Mutating an antibody Fv against ferrous iron transport protein A

Target, bacterial ferrous iron transport protein A: MNLDTLPIRASARITSIDWTAIPETEGHRLRSLGFDAGVKVQALHKGILFWRDPIAVRIGRMTVALRRKVAIAINCEQDT

Starting Fv, its heavy and light chains each numbered sequentially: VH: EVQLVESGGGLVQPGGSLRLSCAASGFTFSLGLMSWVRQAPGKGLEWVSVILIDGQIYYADSVKGRFTISRHNSKNTLYLQMNSLRAEDTAVYYCARFKNDSPVWGQGTTVTVSS VL: DIVMTQSPSFLSASVGDRVTITCRASQGIDSKYFAWYQQKPGKAPKLLIYAASKLYSGVPSRFSGSGSGTEFTLTISSLQPEDFATYYCQQADDDGPGTFGQGTKLEIK

Computed backbone of the complex, before any changes:
């Protein structure tokens, strides 16, 4: 699964990131924020009724908003 | 209960400036997508600007370079600085928060740009 | 941007009538990101229907929504006096923030 399909409030571990599918400037930002294989993330909320695209996720102590095309490029395995 | 209250609307000449405020209560400002949405007289709704939970900002093409969205999290207040105002900016400006399937809208504040 | 076009733009009807309002999208929309709003003069929009067919909390059951792809409908089965308002459709299935239809004004006949 990927971060776009991760249920709201669910936690997951990143398994891989397709950096070639992410715009260069956004990819640089995500790397500097610590996005990498093995890192834990949590889906917080989405802007469903105004803008589907951004998903809010927690990574470490930070909250990050990801565009849908970026979230699709981040593969993960949901925790139980 | 979550509430949004806009203020700062008024009459201004073309080329002028105005700052809108949106005071929020009943939630932490940093927990949602915040937006300014406007409605010209007799027209539909049009998004103007968006600020995401992590501070990323987006503008409609019609306002880029002229409008600036900002927030003050400790005051639970969203702002819209409007510069170089034009007649077509005349509208009711709504502040809104979108979080999952739970939208919250303010009452709106009226901006009139006229000679 | 996805353009949302409502029909009719204006509708005159009587209390008790059945009314249908249509919204067409310029490209296919995932129904999960389609909504209907009601707006009365001087008031902010109120959410009526989300996910194309789900009633928002507190909305009377005389309101219903249907449709998928590029065509969506709002139906009011028996108009009440408080239903005279302007109705907007909205999509939120775009690269950018959501867009609204131009509105349908429903007036008393």
């Amino acid at each position: 699964m990927n971060l776009d399909t991760l249920p709201i409030r669910a936690s997951a571990r990143i398994t891989s990131i397709d950096w070639t599918a992410i715009p260069e400037t956004e990819g640089h930002r995500l790397r500097s924020l610590g996005f990498d294989a093995g890192v834990k993330v949590q889906a917080l909320h989405k802007g469903i009724l105004f803008w589907r695209d951004p998903i809010a996720v927690r990574i470490g102590r930070m909250t990050v908003a990801l565009r849908r095309k970026v979230a699709i490029a981040i593969n993960c395995e949901q925790d139980t | 209960e979550v509430q949004l209250v806009e203020s700062g609307g008024g009459l201004v000449q073309p080329g002028g400036s105005l700052r809108l405020s949106c005071a929020a209560s009943g939630f932490t400002f940093s927990l949602g997508l915040m937006s300014w949405v406007r409605q010209a007289p007799g027209k539909g709704l049009e998004w103007v600007s968006v600020i995401l939970i992590d501070g990323q900002i987006y503008y409609a093409d019609s306002v880029k370079g002229r409008f600036t969205i900002s927030r003050h999290n400790s005051k639970n207040t969203l702002y819209l600085q409007m510069n170089s105002l034009r007649a077509e900016d005349t509208a009711v400006y709504y502040c809104a928060r979108f979080k999952n399937d739970s939208p919250v809208w303010g009452q709106g504040t009226t901006v009139t740009v006229s000679s | 941007d996805i353009v949302m076009t409502q029909s009719p733009s204006f509708l005159s009807a009587s209390v008790g009538d059945r009314v249908t309002i249509t919204c067409r999208a310029s490209q296919g929309i995932d129904s999960k990101y389609f909504a209907w709003y009601q707006q009365k003069p001087g008031k902010a929009p109120k959410l009526l229907i989300y996910a194309a067919s789900k009633l928002y909390s507190g909305v009377p059951s005389r309101f219903s929504g249907s449709g998928s792809g590029t065509e969506f409908t709002l139906t009011i089965s028996s108009l009440q006096p408080e239903d005279f308002a302007t109705y907007y459709c909205q999509q939120a299935d775009d690269d950018g923030p959501g867009t609204f239809g131009q509105g349908t004004k429903l007036e008393i006949k």

All structures, and all verdicts on whether a mutation helped binding, were computed rather than measured.

1. The first variant combined heavy N100I and light Y33D. The asparagine, in CDR-H3, had touched target H45 and hydrogen-bonded to the K46 backbone; the tyrosine, in CDR-L1, had rested on target I48 and R52. The variant ranked far worse than the starting design, which remained the incumbent. It could not be placed reliably on the target, so contacts offered no explanation.

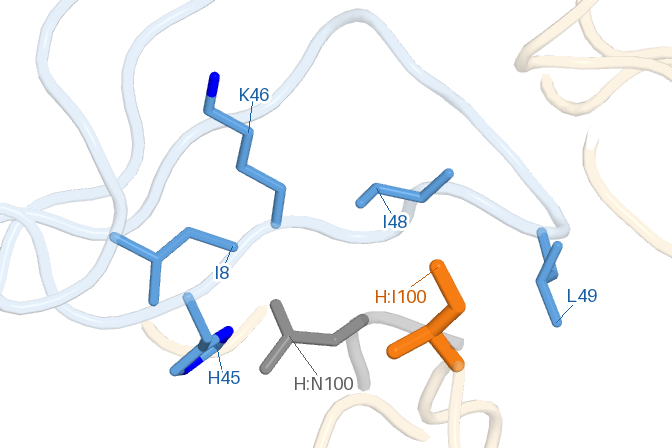
Heavy N100I, overlaid on the earlier design's pose, with the old side chain gray, the new one orange and target I8, H45, K46, I48 and L49 blue. In every panel, a dashed line is a polar contact in that particular model; the discussion ignores those that don't recur across predictions.

2. Heavy I53W, in CDR-H2, replaced an isoleucine touching target T63, while heavy N100D changed the asparagine beside target H45 and K46. The pair ranked better and became the incumbent. The tryptophan lay across target H45, K46, P54 and A56; the aspartate kept the hydrogen bonds to K46 and reached I8. The broad indole probably covered this surface more fully, although neither mutation was tested alone.

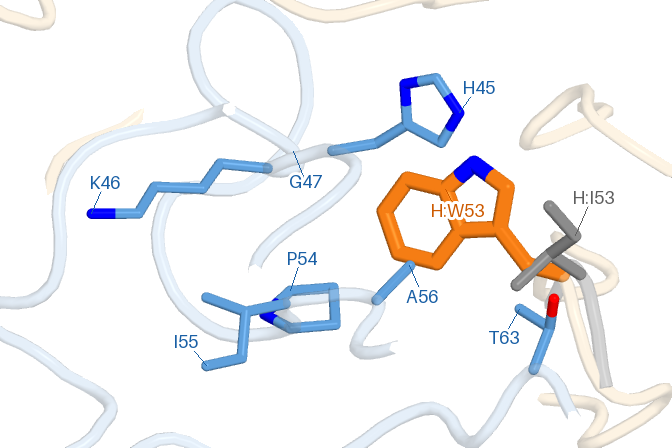
Heavy I53W with target H45, K46, P54, A56 and T63.

3. Light D94G and G96T altered CDR-L3, where the aspartate had grazed target W51 and D53 and the glycine backbone had hydrogen-bonded to W51. This variant ranked better, and both mutations were carried forward. Both positions now bonded to target W51 through their backbones, and light D30 gained a salt bridge with target R52. Removing an acid near target D53, or letting the loop bend differently, may have helped.

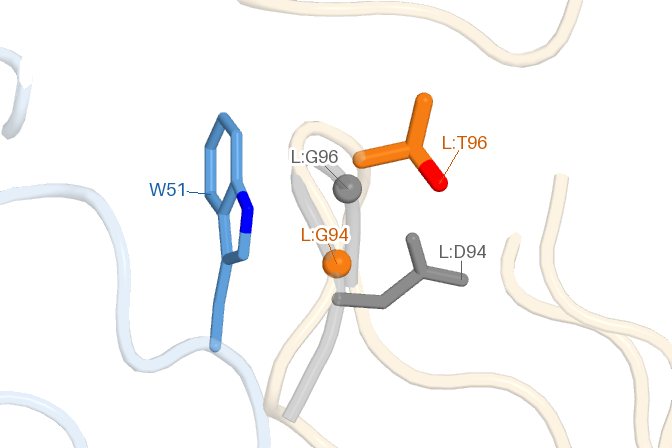
Light D94G and G96T with target W51.

4. Heavy L33V shortened a leucine lying against target F50, and heavy V50T replaced a valine touching target F50 and W51. The result ranked far worse than the incumbent. No dependable binding geometry emerged. Less hydrocarbon and an added hydroxyl plausibly made a poorer pocket for the aromatic rings.

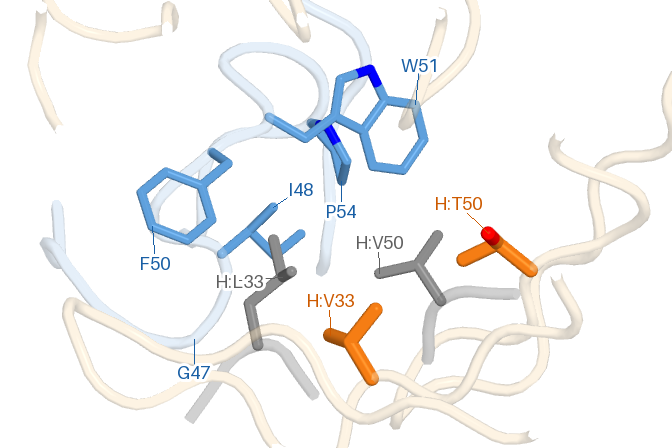
Heavy L33V and V50T with target G47, I48, F50, W51 and P54.

5. Heavy L33F and V50I enlarged the same residues around target F50 and W51. The variant ranked far worse. Each new side chain touched both rings, but heavy L52 lost target W51, heavy W53 lost target P54, and light Q90 lost its hydrogen bond to the target L49 backbone. The extra bulk seemed to displace neighbours despite its compatible chemistry.

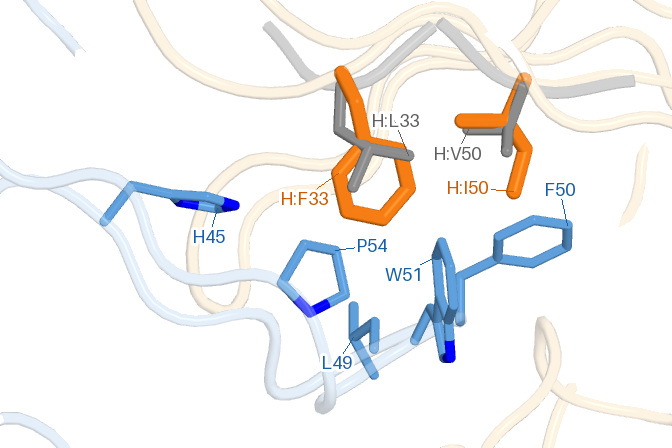
Heavy L33F and V50I with target L49, F50, W51 and P54.

6. Light K32R and A35S changed residues that had only brushed target I48 and L49, respectively. They ranked worse and were dropped. The serine remained marginal, the arginine sat near target R52, and heavy V50 lost contact with target W51. Repulsion between the positive charges was a possible cause.

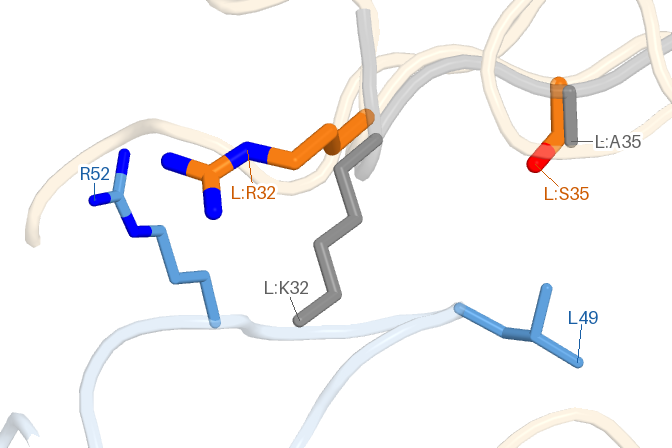
Light K32R and A35S with target L49 and R52.

7. Light Q90M and A92I came next. The glutamine had hydrogen-bonded to the target L49 backbone; the alanine had nestled against target L49 and F50 and bonded to R52, backbone to backbone. The combination ranked far worse, and its modelled placement was uncertain. Methionine could not replace the amide's hydrogen bond, and branched isoleucine may have crowded the close approach of the backbones.

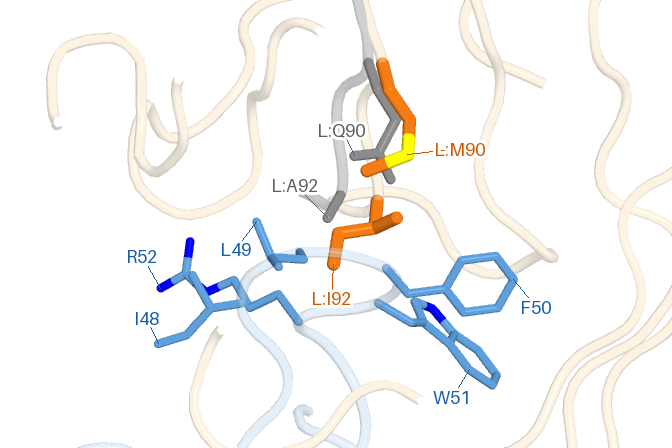
Light Q90M and A92I, overlaid on the earlier design's pose, with target I48 through R52.

8. Light A92S, alone, added a hydroxyl to that alanine beside target L49, F50 and R52. It ranked about the same, and the incumbent kept alanine. Serine preserved those contacts and hydrogen-bonded to the target I48 backbone, while heavy L33 loosened from target F50. The new bond perhaps only repaid the cost of taking the hydroxyl out of water.

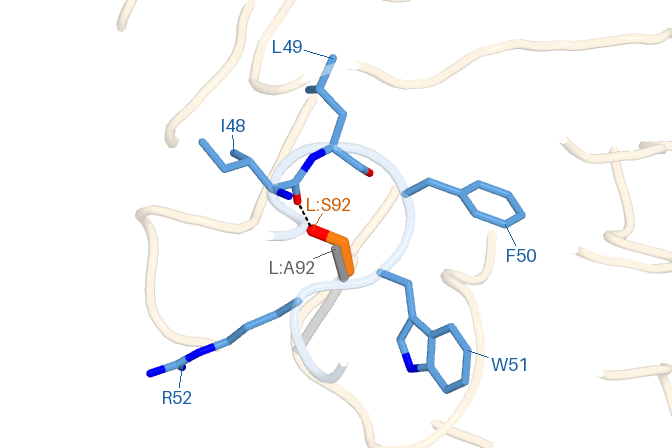
Light A92S with target I48, L49, F50, W51 and R52.

9. Heavy D54E lengthened a CDR-H2 aspartate that had formed a salt bridge with target R29, touched V64 and A65, and hydrogen-bonded to the A65 backbone. This single mutation ranked far worse. Glutamate retained the salt bridge and hydrogen bond, but heavy L52 lost target W51 and A65, and heavy Q56 lost its bond to target A65. The added methylene apparently shifted the loop, suggesting that length mattered even with charge conserved.

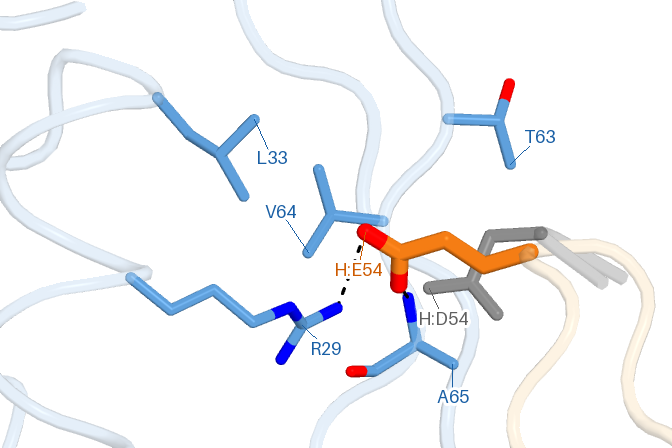
Heavy D54E with target R29, T63, V64 and A65.

10. Heavy L52Y replaced a leucine seated among target W51, P54 and A65, and light A35G trimmed an alanine at the fringe of target L49. Together they ranked far worse. The prediction settled on no trustworthy arrangement. Tyrosine may have been too large for the leucine's niche, though the glycine could also have unsettled the light chain.

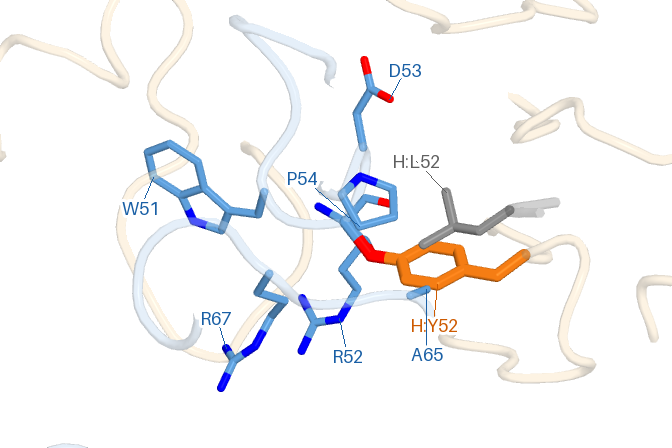
Heavy L52Y with target W51, P54, A65 and R67.

11. Heavy W53M was paired with light G94S. The tryptophan had covered target H45, P54, I55 and A56, and the glycine backbone had bonded to target W51. The variant ranked far worse. Methionine reached target H45, A56 and T63 but missed P54 and I55. Serine kept the backbone bond, yet the light D30 salt bridge and light Q90 hydrogen bond disappeared. Either the missing ring or a less pliable CDR-L3 could have been responsible.

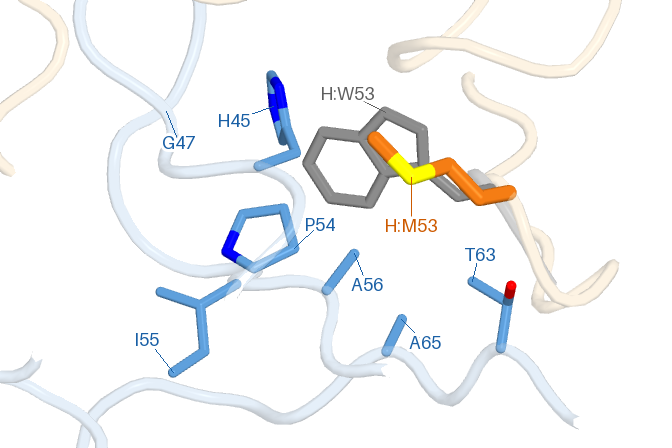
Heavy W53M with target H45, P54, I55, A56 and T63.

12. Light D95R reversed the charge of a residue whose backbone had bonded to target R67, and light P97V replaced a proline pressed against target F50 and W51. This pair ranked far worse and gave no credible complex. Arginine may have been repelled by target R67, while valine lacked the ring that probably shaped the loop.

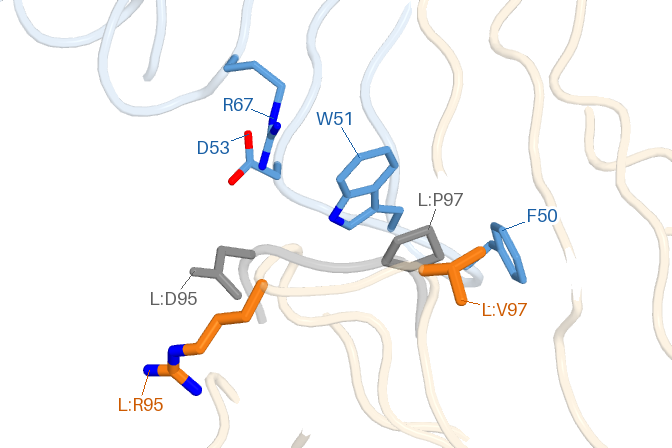
Light D95R and P97V, overlaid on the earlier design's pose, with target F50, W51, D53 and R67.

13. Light Y33A removed the ring that had leaned on target I48 and R52. The variant ranked better and became the incumbent. Alanine still touched target R52. Light A92 lost target L49, but heavy V37 regained target F50, and heavy W53 extended onto target K46 and G47. The smaller residue may have let the target settle further into the heavy chain. Aspartate here, in the first variant, had also removed the ring, but came with a charge and a second mutation.

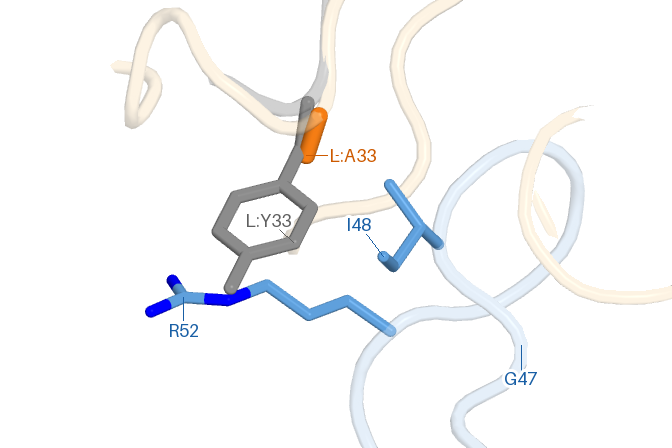
Light Y33A with target G47, I48 and R52.

14. Heavy L33Y and S35F put aromatic rings into CDR-H1. The leucine by then only skimmed target G47, F50 and W51, while the serine touched F50. The variant ranked far worse than the new incumbent. Tyrosine met target G47 and hydrogen-bonded to the W51 and P54 backbones, and phenylalanine touched F50, but heavy W53 lost target K46 and G47. The contacts did not clearly explain so large a drop; crowding was one possibility.

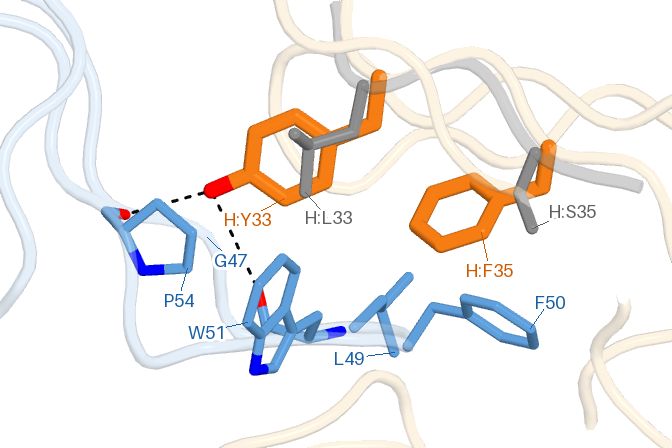
Heavy L33Y and S35F with target G47, F50, W51 and P54.

15. Heavy F98P and light P97G changed residues that had both flanked target F50, the proline also touching W51. They ranked far worse. The new proline still met target F50, but the glycine scarcely reached either ring, and heavy W47 and light A92 lost their hold on target F50. The pocket shared by the chains had probably lost its shape.

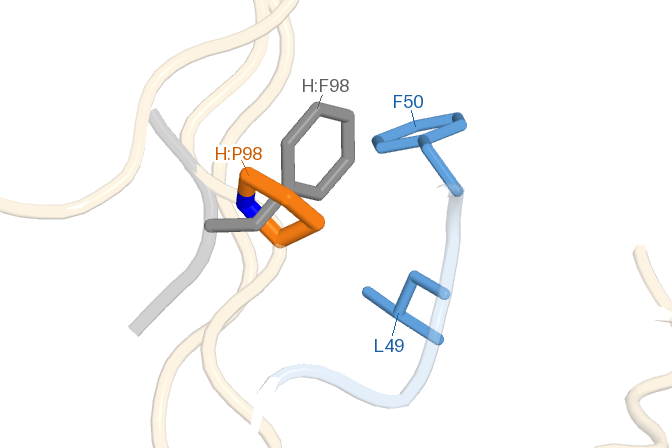
Heavy F98P with target L49 and F50.

The best design was variant 13, carrying heavy I53W and N100D with light Y33A, D94G and G96T. It ranked far better than the start, and its interface was predicted with confidence.

Final sequence: VH: EVQLVESGGGLVQPGGSLRLSCAASGFTFSLGLMSWVRQAPGKGLEWVSVILWDGQIYYADSVKGRFTISRHNSKNTLYLQMNSLRAEDTAVYYCARFKDDSPVWGQGTTVTVSS VL: DIVMTQSPSFLSASVGDRVTITCRASQGIDSKAFAWYQQKPGKAPKLLIYAASKLYSGVPSRFSGSGSGTEFTLTISSLQPEDFATYYCQQADGDTPGTFGQGTKLEIK

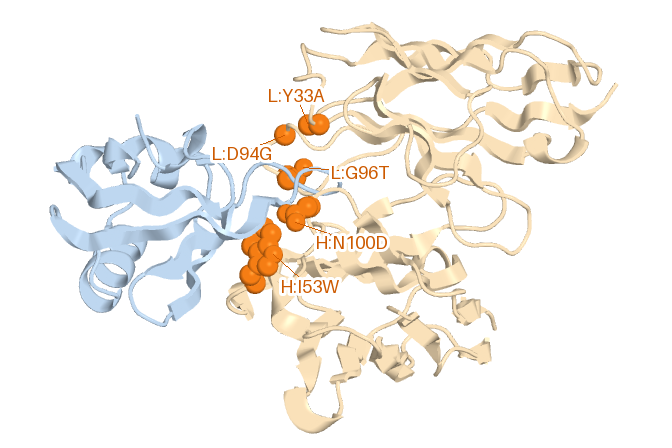
The final complex, with the target pale blue, the binder pale orange and side chains that differ from the start as orange spheres.

The predictions favored a closely fitted, mostly hydrophobic pocket for the target's loop residues F50 and W51. Small heavy S35, aliphatic heavy V37, V50 and L52, aromatic heavy W47, Y58 and F98, and light P97 lined it. Light Q90 and the CDR-L3 backbone hydrogen-bonded to the same target loop, while acidic light D30 and D93 paired with target R52. Alongside the pocket, the predictions preferred a broad aromatic at heavy 53 and the short acid, aspartate, at heavy 54 facing target R29. On the light chain they favored small residues: alanine at 33, alanine or serine at 92, and glycine at 94 in combination with threonine at 96.

They disfavored enlarging or trimming the pocket lining, lengthening heavy D54, and placing positive charge near target R52 or R67, although only the D54 result among these came from an isolated mutation. New contacts were no assurance of better predicted binding when neighbouring ones were lost.